Substitutions in a nanobody directed at a passerine Pim-3-like kinase

The target was the serine/threonine-protein kinase pim-3-like from Passeriformes.

Target sequence: MERAECCRDLWHLLEAGGFLPEPVARGLFRQVLQAVRHCTSRGVLHRDIKAENVLVDLATGDVKLIDFGCGTILQDTFYTTMAGTREYYPPEWILFGCYHGQPATIWSLGILLHHLVCGHLPFRTREDIVRGQLFFPPRVSQGGDRKKATVIPASMNNSPQGFPPFG

Starting nanobody, numbered sequentially along the chain: QVQLQESGGGLVQAGGSLRLSCAASGSSSSLDFSGWYRQAPGKEREFVAAIDNTGSTNYADSVKGRFTISRDNAKNTVYLQMNSLKPEDTAVYYCAVLRLGGGNTLYWGQGTQVTVSS

Here is the predicted structure of the unmutated complex.
Amino acid sequence: MERAECCRDLWHLLEAGGFLPEPVARGLFRQVLQAVRHCTSRGVLHRDIKAENVLVDLATGDVKLIDFGCGTILQDTFYTTMAGTREYYPPEWILFGCYHGQPATIWSLGILLHHLVCGHLPFRTREDIVRGQLFFPPRVSQGGDRKKATVIPASMNNSPQGFPPFG
Amino acid sequence: QVQLQESGGGLVQAGGSLRLSCAASGSSSSLDFSGWYRQAPGKEREFVAAIDNTGSTNYADSVKGRFTISRDNAKNTVYLQMNSLKPEDTAVYYCAVLRLGGGNTLYWGQGTQVTVSS
């Protein structure tokens, strides 16, 4: 309550600036990783990690995960029910109707990192997710805050007789 | 990288059984998710069954109770045991494998024909 006026979620920060300089994005992302590790240590799977659910204290730069409304108990077996945000869905959910908690979380973190560094989500449709591979811009030499997003076309390590597109 | 070879398809009478195999080669990494899709003539492909590296399974409603997916990790092979076959099970069956990590990689087999005659 008393902290809401000093805080903004990462989505609004991205909206204001378009994208974050790579050193800033990586620093915030490291804190998100720490928050996720904390959730895992407490047996919690968040299931909706995205820019809107990462709160930044503008005075301190501290990060918190918020909105555990999609969360569930972490388990060793796969899940057959999905929650969260479609653009962050892992390809195993789209293909097989199931996912493991940690690999799905790692996928969603990859989506978030792309959003922070490139200023936009990497995939729009379920077909994009299945066909796509996350690529991150090459690391700029230390000391530079120049950012060049290198977009490598999505490719899949499929044979030419791969499965036709969904739809 | 990974190549998938399906086998075990063929012609069978309704009520019969077939066992499909999907052998993966060319990878030292574990196969995290494996499954089967099928496509009947003039229809869209559809999900049939999936299994992960722990043995947990998921099935389409249309095949529950009749089909069983399993895997042999030592052979990198996934099996689909199809019992109580019906003419509507006639389709080309495709093996699919998803290897997680490094941006995830999806592999498809070339398909094997299953024909169920009445």

All structures and effects on binding were computed, and none was tested by experiment.

The first mutant, G to I at position 35 with Y to D at position 107, ranked far worse than the starting design. Binder G35, in CDR1, had grazed target F96, while binder Y107, in CDR3, had no consistent partner. The mutant could not be placed reliably on the target, but branched isoleucine may have crowded the phenylalanine ring.

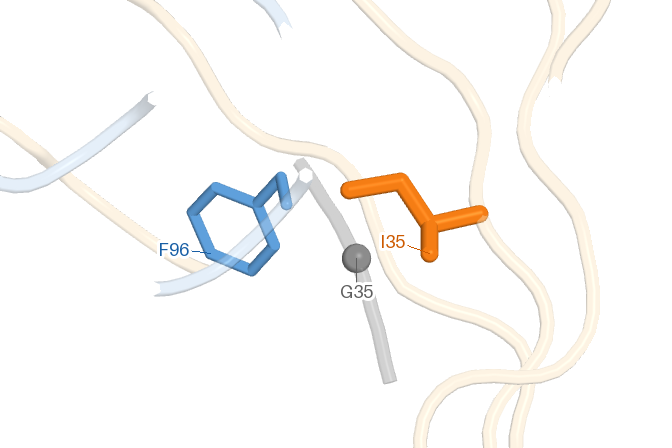
G to I at position 35 near target F96, with the old residue in gray, the new one in orange and the target in blue. Only one of the repeated predictions is pictured each time, with dashes for its possible hydrogen bonds; the text goes by what most predictions agree on, which may be fewer bonds.

Changing T to M at position 57 and L to G at position 106 was predicted to weaken binding. Binder T57, in CDR2, had only brushed target F78, whereas binder L106, in CDR3, had rested against target L95. No dependable bound model emerged, though losing this nonpolar contact was a plausible cost.

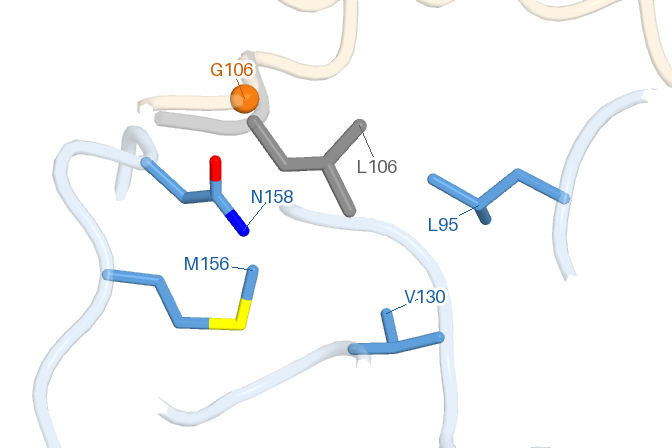
L to G at position 106, overlaid on the earlier pose, with target L95 and V130.

A mutant with L to D at position 100 and G to I at position 102 was expected to reduce affinity. In CDR3, L100 had contacted target E92 and P103, and binder G102 had no regular contact. The new arrangement was uncertain, but aspartate could have been repelled by the negative charge of target E92.

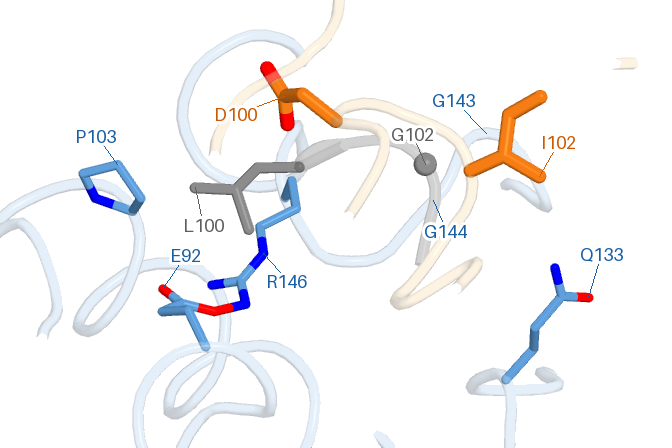
L to D at position 100 and G to I at position 102, with target E92, P103 and Q133.

Together, F to R at position 33 and S to R at position 56 were predicted to destabilize the complex severely. The CDR1 ring of F33 had lain against target E92, F96 and C98, and S56 in CDR2 against target F78. Two long, charged side chains may have suited these largely nonpolar surfaces poorly, although their placement was unresolved.

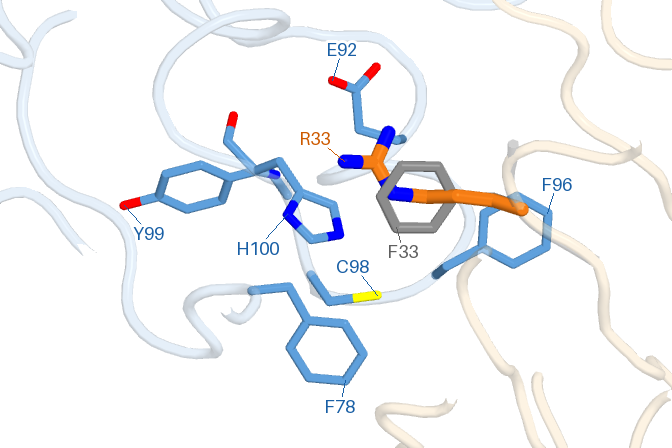
F to R at position 33, overlaid on the earlier pose, with target E92, F96 and C98.

The pairing of N to V at position 58 with Y to H at position 107 ranked far worse. Binder N58, in CDR2, had hydrogen-bonded to the backbone of target F96 and G97, while binder Y107 had no lasting contact to lose. A valine side chain cannot form such bonds, which may explain why no convincing pose was found.

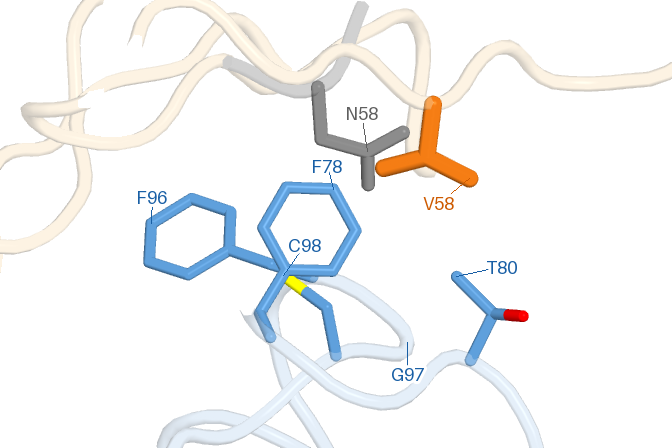
N to V at position 58, with target T80, F96 and G97.

Much weaker binding was predicted for D to M at position 52, G to Y at position 102, T to N at position 105 and L to A at position 106. Binder D52, in CDR2, had contacted target F78 and hydrogen-bonded to target H100. Methionine would probably forfeit that bond, and alanine would offer target L95 less surface. Binder G102 and T105 had no steady partners, and the mutant's contacts could not be established.

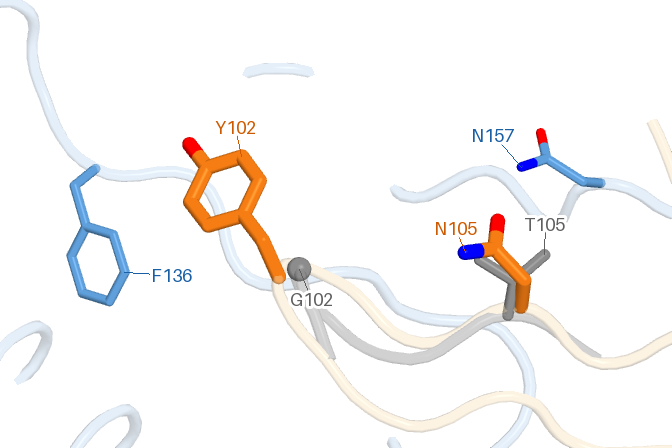
G to Y at position 102 and T to N at position 105, overlaid on the earlier pose, with target F136 and N157.

Substituting D to L at position 52 and S to L at position 56 was expected to reduce affinity sharply, leaving the starting design as the running best. Both original residues had touched target F78. Leucine often suits an aromatic neighbor, but the mutant had no reliable pose, perhaps because added nonpolar surface could not replace the hydrogen bond to target H100.

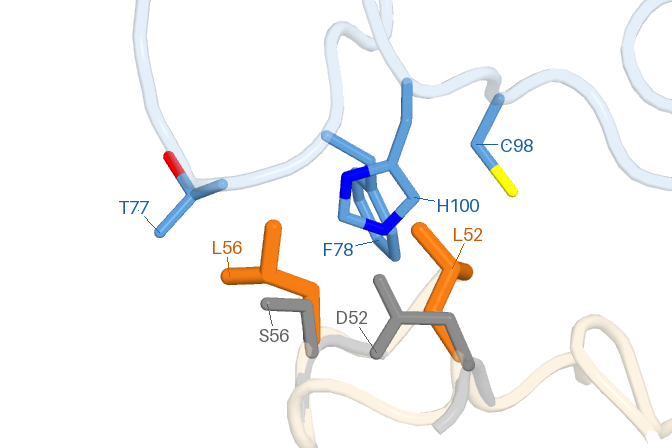
D to L at position 52 and S to L at position 56, overlaid on the earlier pose, with target F78 and H100.

The combination of G to S at position 35, L to H at position 100, N to R at position 104 and L to I at position 106 was predicted to strengthen binding. In CDR3, N104 had contacted target P91 and W107. Arginine kept both and also reached target E92 and P103, forming a salt bridge with the first and a hydrogen bond to the backbone of the second. Its long chain and positive tip appeared well matched to a patch of rings beside an acid.

Binder S35 met target F96 more fully than glycine had, although binder A96 lost its contact with that ring. The new histidine at binder position 100 kept target P103 and exchanged target E92 for target H100, while binder I106 stayed against target L95. Arginine offered the clearest explanation, but its effect was not isolated. All four substitutions were carried forward as the running best.

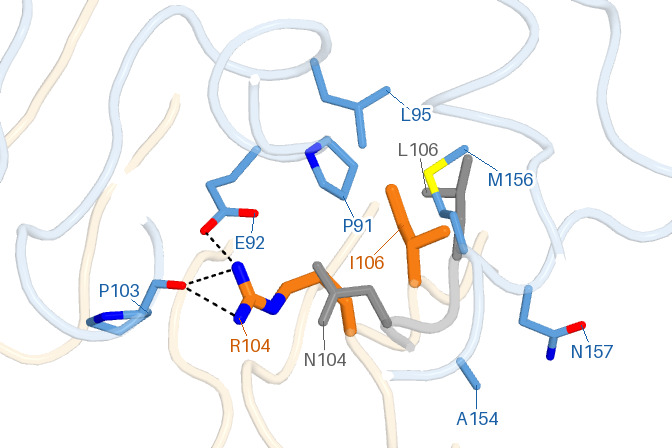
N to R at position 104 and L to I at position 106, with target P91, E92, L95 and P103.

Against this running best, F to L at position 33, D to E at position 52, N to Y at position 58 and G to M at position 103 ranked far worse. Binder F33 had by now contacted target F78, E92, F96, C98, Y99 and H100, whereas binder G103 only skimmed target P153 and A154. The mutant's pose was unresolved. Longer side chains at binder positions 52 and 58 may have disrupted the hydrogen bonds to target H100 and the F96 backbone.

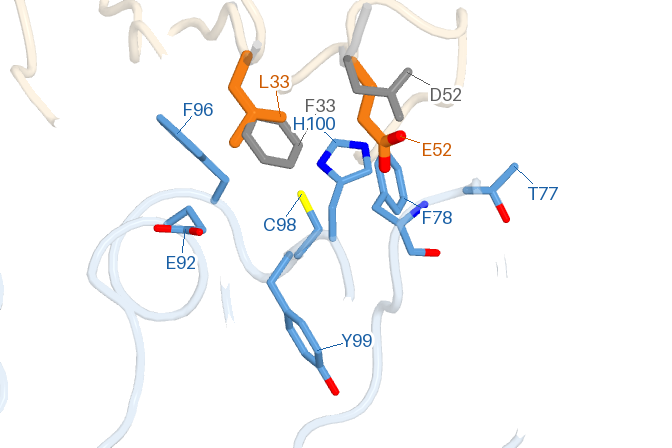
F to L at position 33 and D to E at position 52, overlaid on the earlier pose, with target F78, F96 and H100.

Strong destabilization of the complex was predicted for F to P at position 33 with G to E at position 103. Binder F33 had made broad contact around target F96, while G103 was peripheral in CDR3. Proline offers less surface and constrains the backbone, so it may have distorted CDR1, though no trustworthy model showed this.

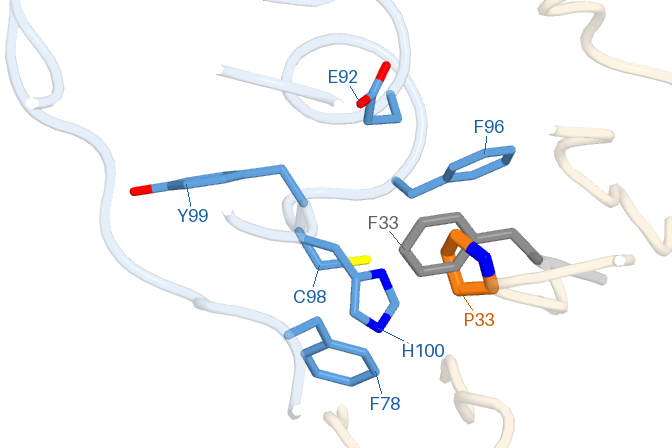
F to P at position 33, with target E92, F96 and C98.

A mutant carrying F to I at position 33, D to E at position 52, N to L at position 58 and L to I at position 98 was expected to reduce affinity greatly. Binder F33 and the CDR3 residue L98 had both leaned on target E92 and F96, and binder D52 and N58 had supplied hydrogen bonds. Reshaping the packing while altering both polar groups may have been too disruptive, but the new contacts were undetermined.

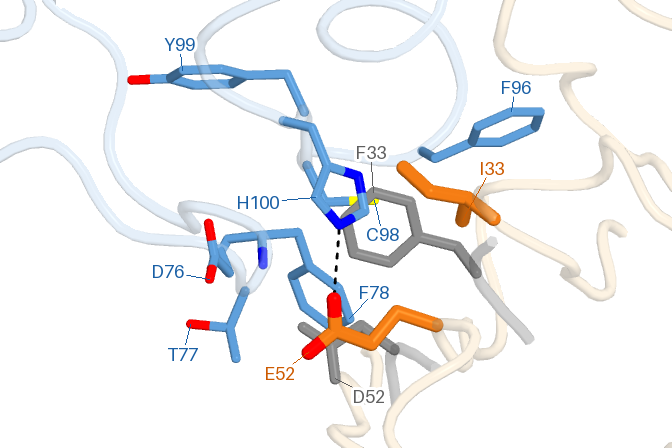
F to I at position 33 and D to E at position 52, with target F78, F96 and H100.

Combining F to I at position 33 with I to L at position 106 was predicted to stabilize the complex. The nanobody shifted, and its I33 retained target E92, F96, C98 and H100 while giving up F78 and Y99. The restored binder L106 met target Q133 instead of L95, and binder N58 gained contact with target T80. A smaller hydrophobic residue at position 33 may have allowed better seating, although the two substitutions were not separated. The result also suggested that isoleucine alone had not caused the preceding loss. Both substitutions entered the running best.

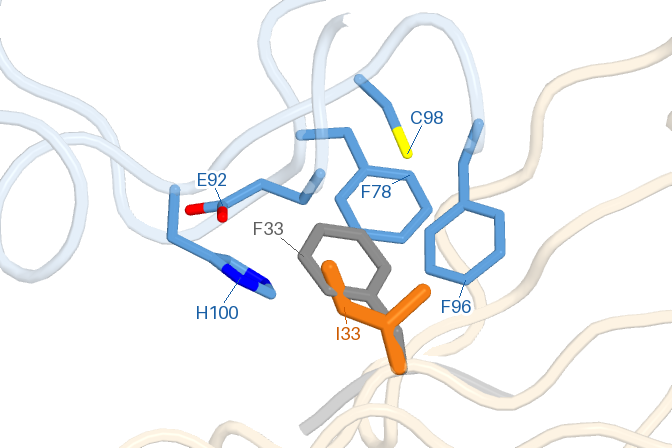
F to I at position 33, with the old binder overlaid on the new pose beside target E92, F96, C98 and H100.

The set of L to Q at position 31, I to Y at position 33, A to I at position 50 and L to K at position 98 ranked far worse. Binder L31 had no consistent contact, but I33 and L98 had adjoined target F96, and binder A50 had touched it lightly. Extra bulk and a charge around that ring could explain why no clear pose was obtained.

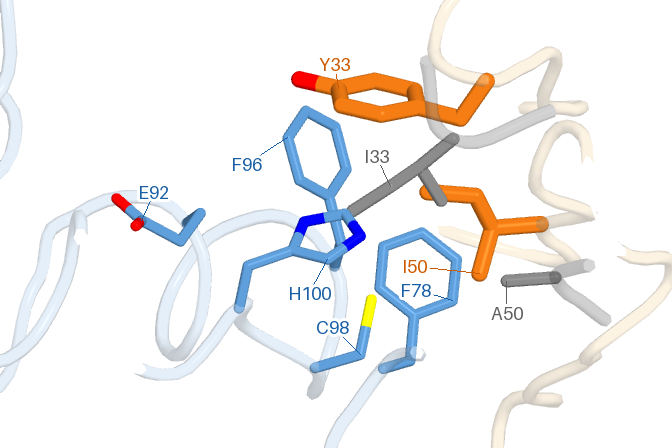
I to Y at position 33 and A to I at position 50, with target F78, F96 and C98.

Binding was predicted to weaken greatly with S to N at position 56, G to P at position 102, R to Y at position 104 and T to N at position 105. In a shifted pose, binder Y104 still contacted target P91 and W107 and hydrogen-bonded to target E92 and the P103 backbone, but the salt bridge was gone. Binder N56 added target T77 to its F78 contact, binder P102 had no steady partner, and binder N105 merely grazed target Q133. Neutral tyrosine may have been a poor substitute for the charge, though proline could also have strained the loop.

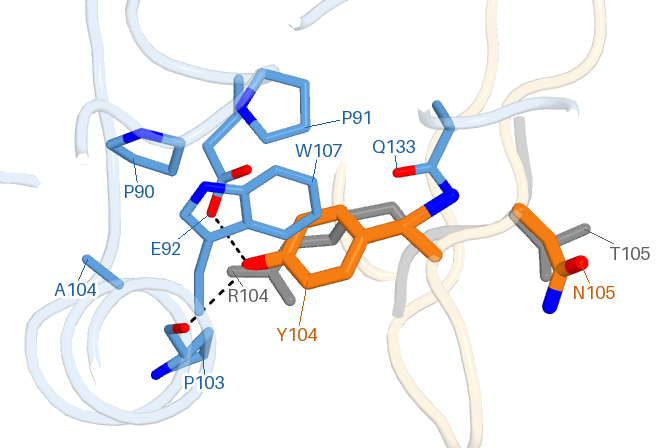
R to Y at position 104 and T to N at position 105, with target P91, E92, W107 and Q133.

Introducing I to E at position 33 and G to N at position 103 was expected to reduce affinity steeply. Binder I33 had sat against target E92, F96, C98 and H100, while binder G103 had just reached target I152. The mutant could not be positioned with confidence, but a carboxylate would probably be unfavorable between an acid and a nonpolar ring.

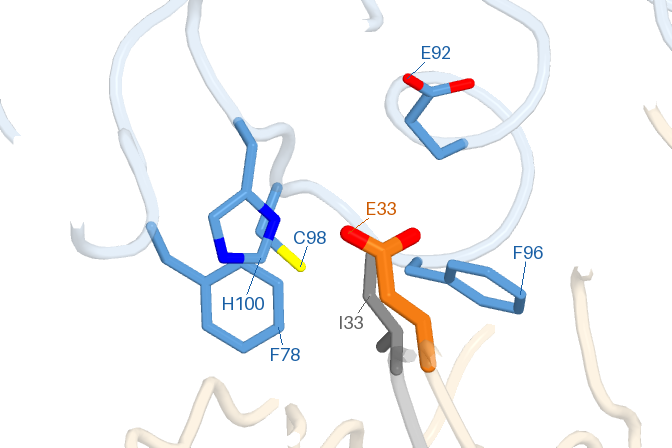
I to E at position 33, with target E92, F96 and C98.

With D to Y at position 52, H to A at position 100, R to W at position 104 and T to H at position 105, the nanobody ranked far worse. Bulky aromatics replaced the hydrogen-bond partner of target H100 and the salt-bridge partner of target E92, and alanine removed the binder ring beside target P103. Binder T105 had made only marginal contact. No reliable structure showed which loss mattered most.

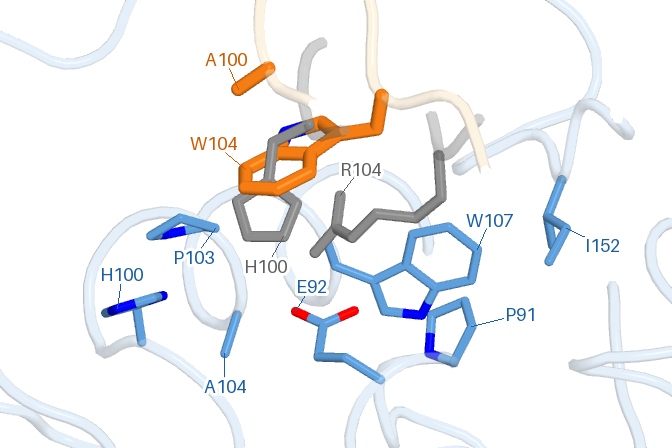
R to W at position 104 and H to A at position 100, overlaid on the earlier pose, with target E92, P103 and W107.

The substitutions S to N at position 56, G to L at position 102, G to R at position 103 and T to R at position 105 were predicted to destabilize the complex strongly. Binder N56 again reached target T77, and binder R103 met target Q133, while binder L102 and R105 found no stable partners. The pose moved, however, and packing was lost between binder N58 and target T80 and between binder R104 and target E92. Replacing both glycines may have altered the loop shape that positioned R104.

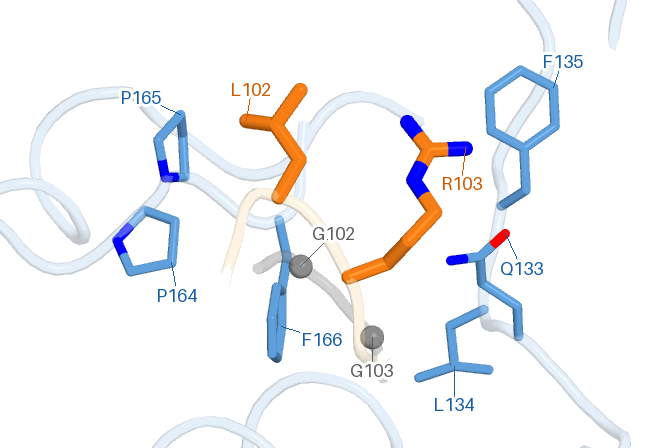
G to L at position 102 and G to R at position 103, with the old binder overlaid on the new pose beside target Q133, L134 and F135.

A large reduction in affinity was expected from L to F at position 31, S to D at position 35, S to F at position 56 and N to V at position 58. Binder L31 had no regular partner, but the two serines had touched target F96 and F78, respectively, and binder N58 had bonded to the backbone of target F96 and G97. The pose was uncertain, with a charge beside target F96 and the loss of those bonds both plausible causes.

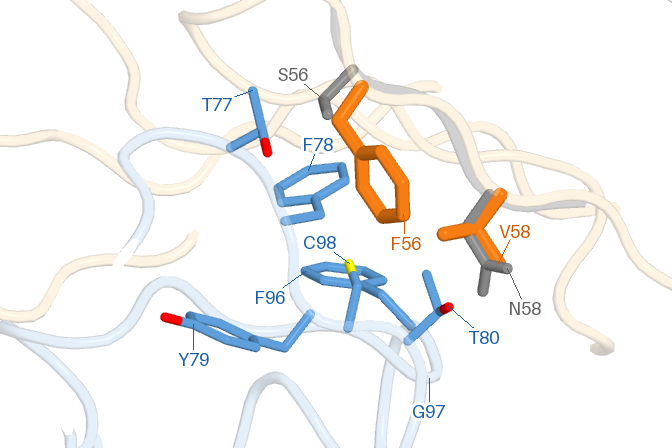
S to F at position 56 and N to V at position 58, overlaid on the earlier pose, with target F78, T80, F96 and G97.

The best design overall carried F to I at position 33, G to S at position 35, L to H at position 100 and N to R at position 104, with leucine restored at position 106. It ranked far better than the start, and its interface was modeled with moderate confidence.

Final nanobody: QVQLQESGGGLVQAGGSLRLSCAASGSSSSLDISSWYRQAPGKEREFVAAIDNTGSTNYADSVKGRFTISRDNAKNTVYLQMNSLKPEDTAVYYCAVLRHGGGRTLYWGQGTQVTVSS

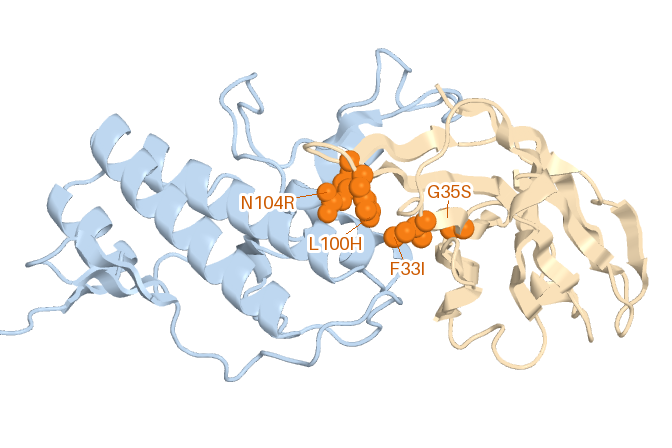
The final complex, with the target in pale blue, the binder in pale orange and side chains that differ from the start as orange spheres.

The predictions favored a binder that surrounded target F96 with uncharged side chains: hydrophobic I33 and L98, small S35, and the framework aromatics Y37 and F47, which were never varied. In CDR2, they favored D52 for its hydrogen bond to target H100, N58 for its bonds to the target backbone, and small S56 beside target F78. In CDR3, they favored R104, which paired with target E92 while lying against target P91, P103 and W107, along with histidine at position 100, leucine or isoleucine at 106, and glycines at 102 and 103. Because every mutant combined substitutions, these preferences remained inferences. The changes to avoid, on this computed evidence, were charges or excess bulk around target F96, replacement of binder D52, N58 or R104, and side chains added at the CDR3 glycines.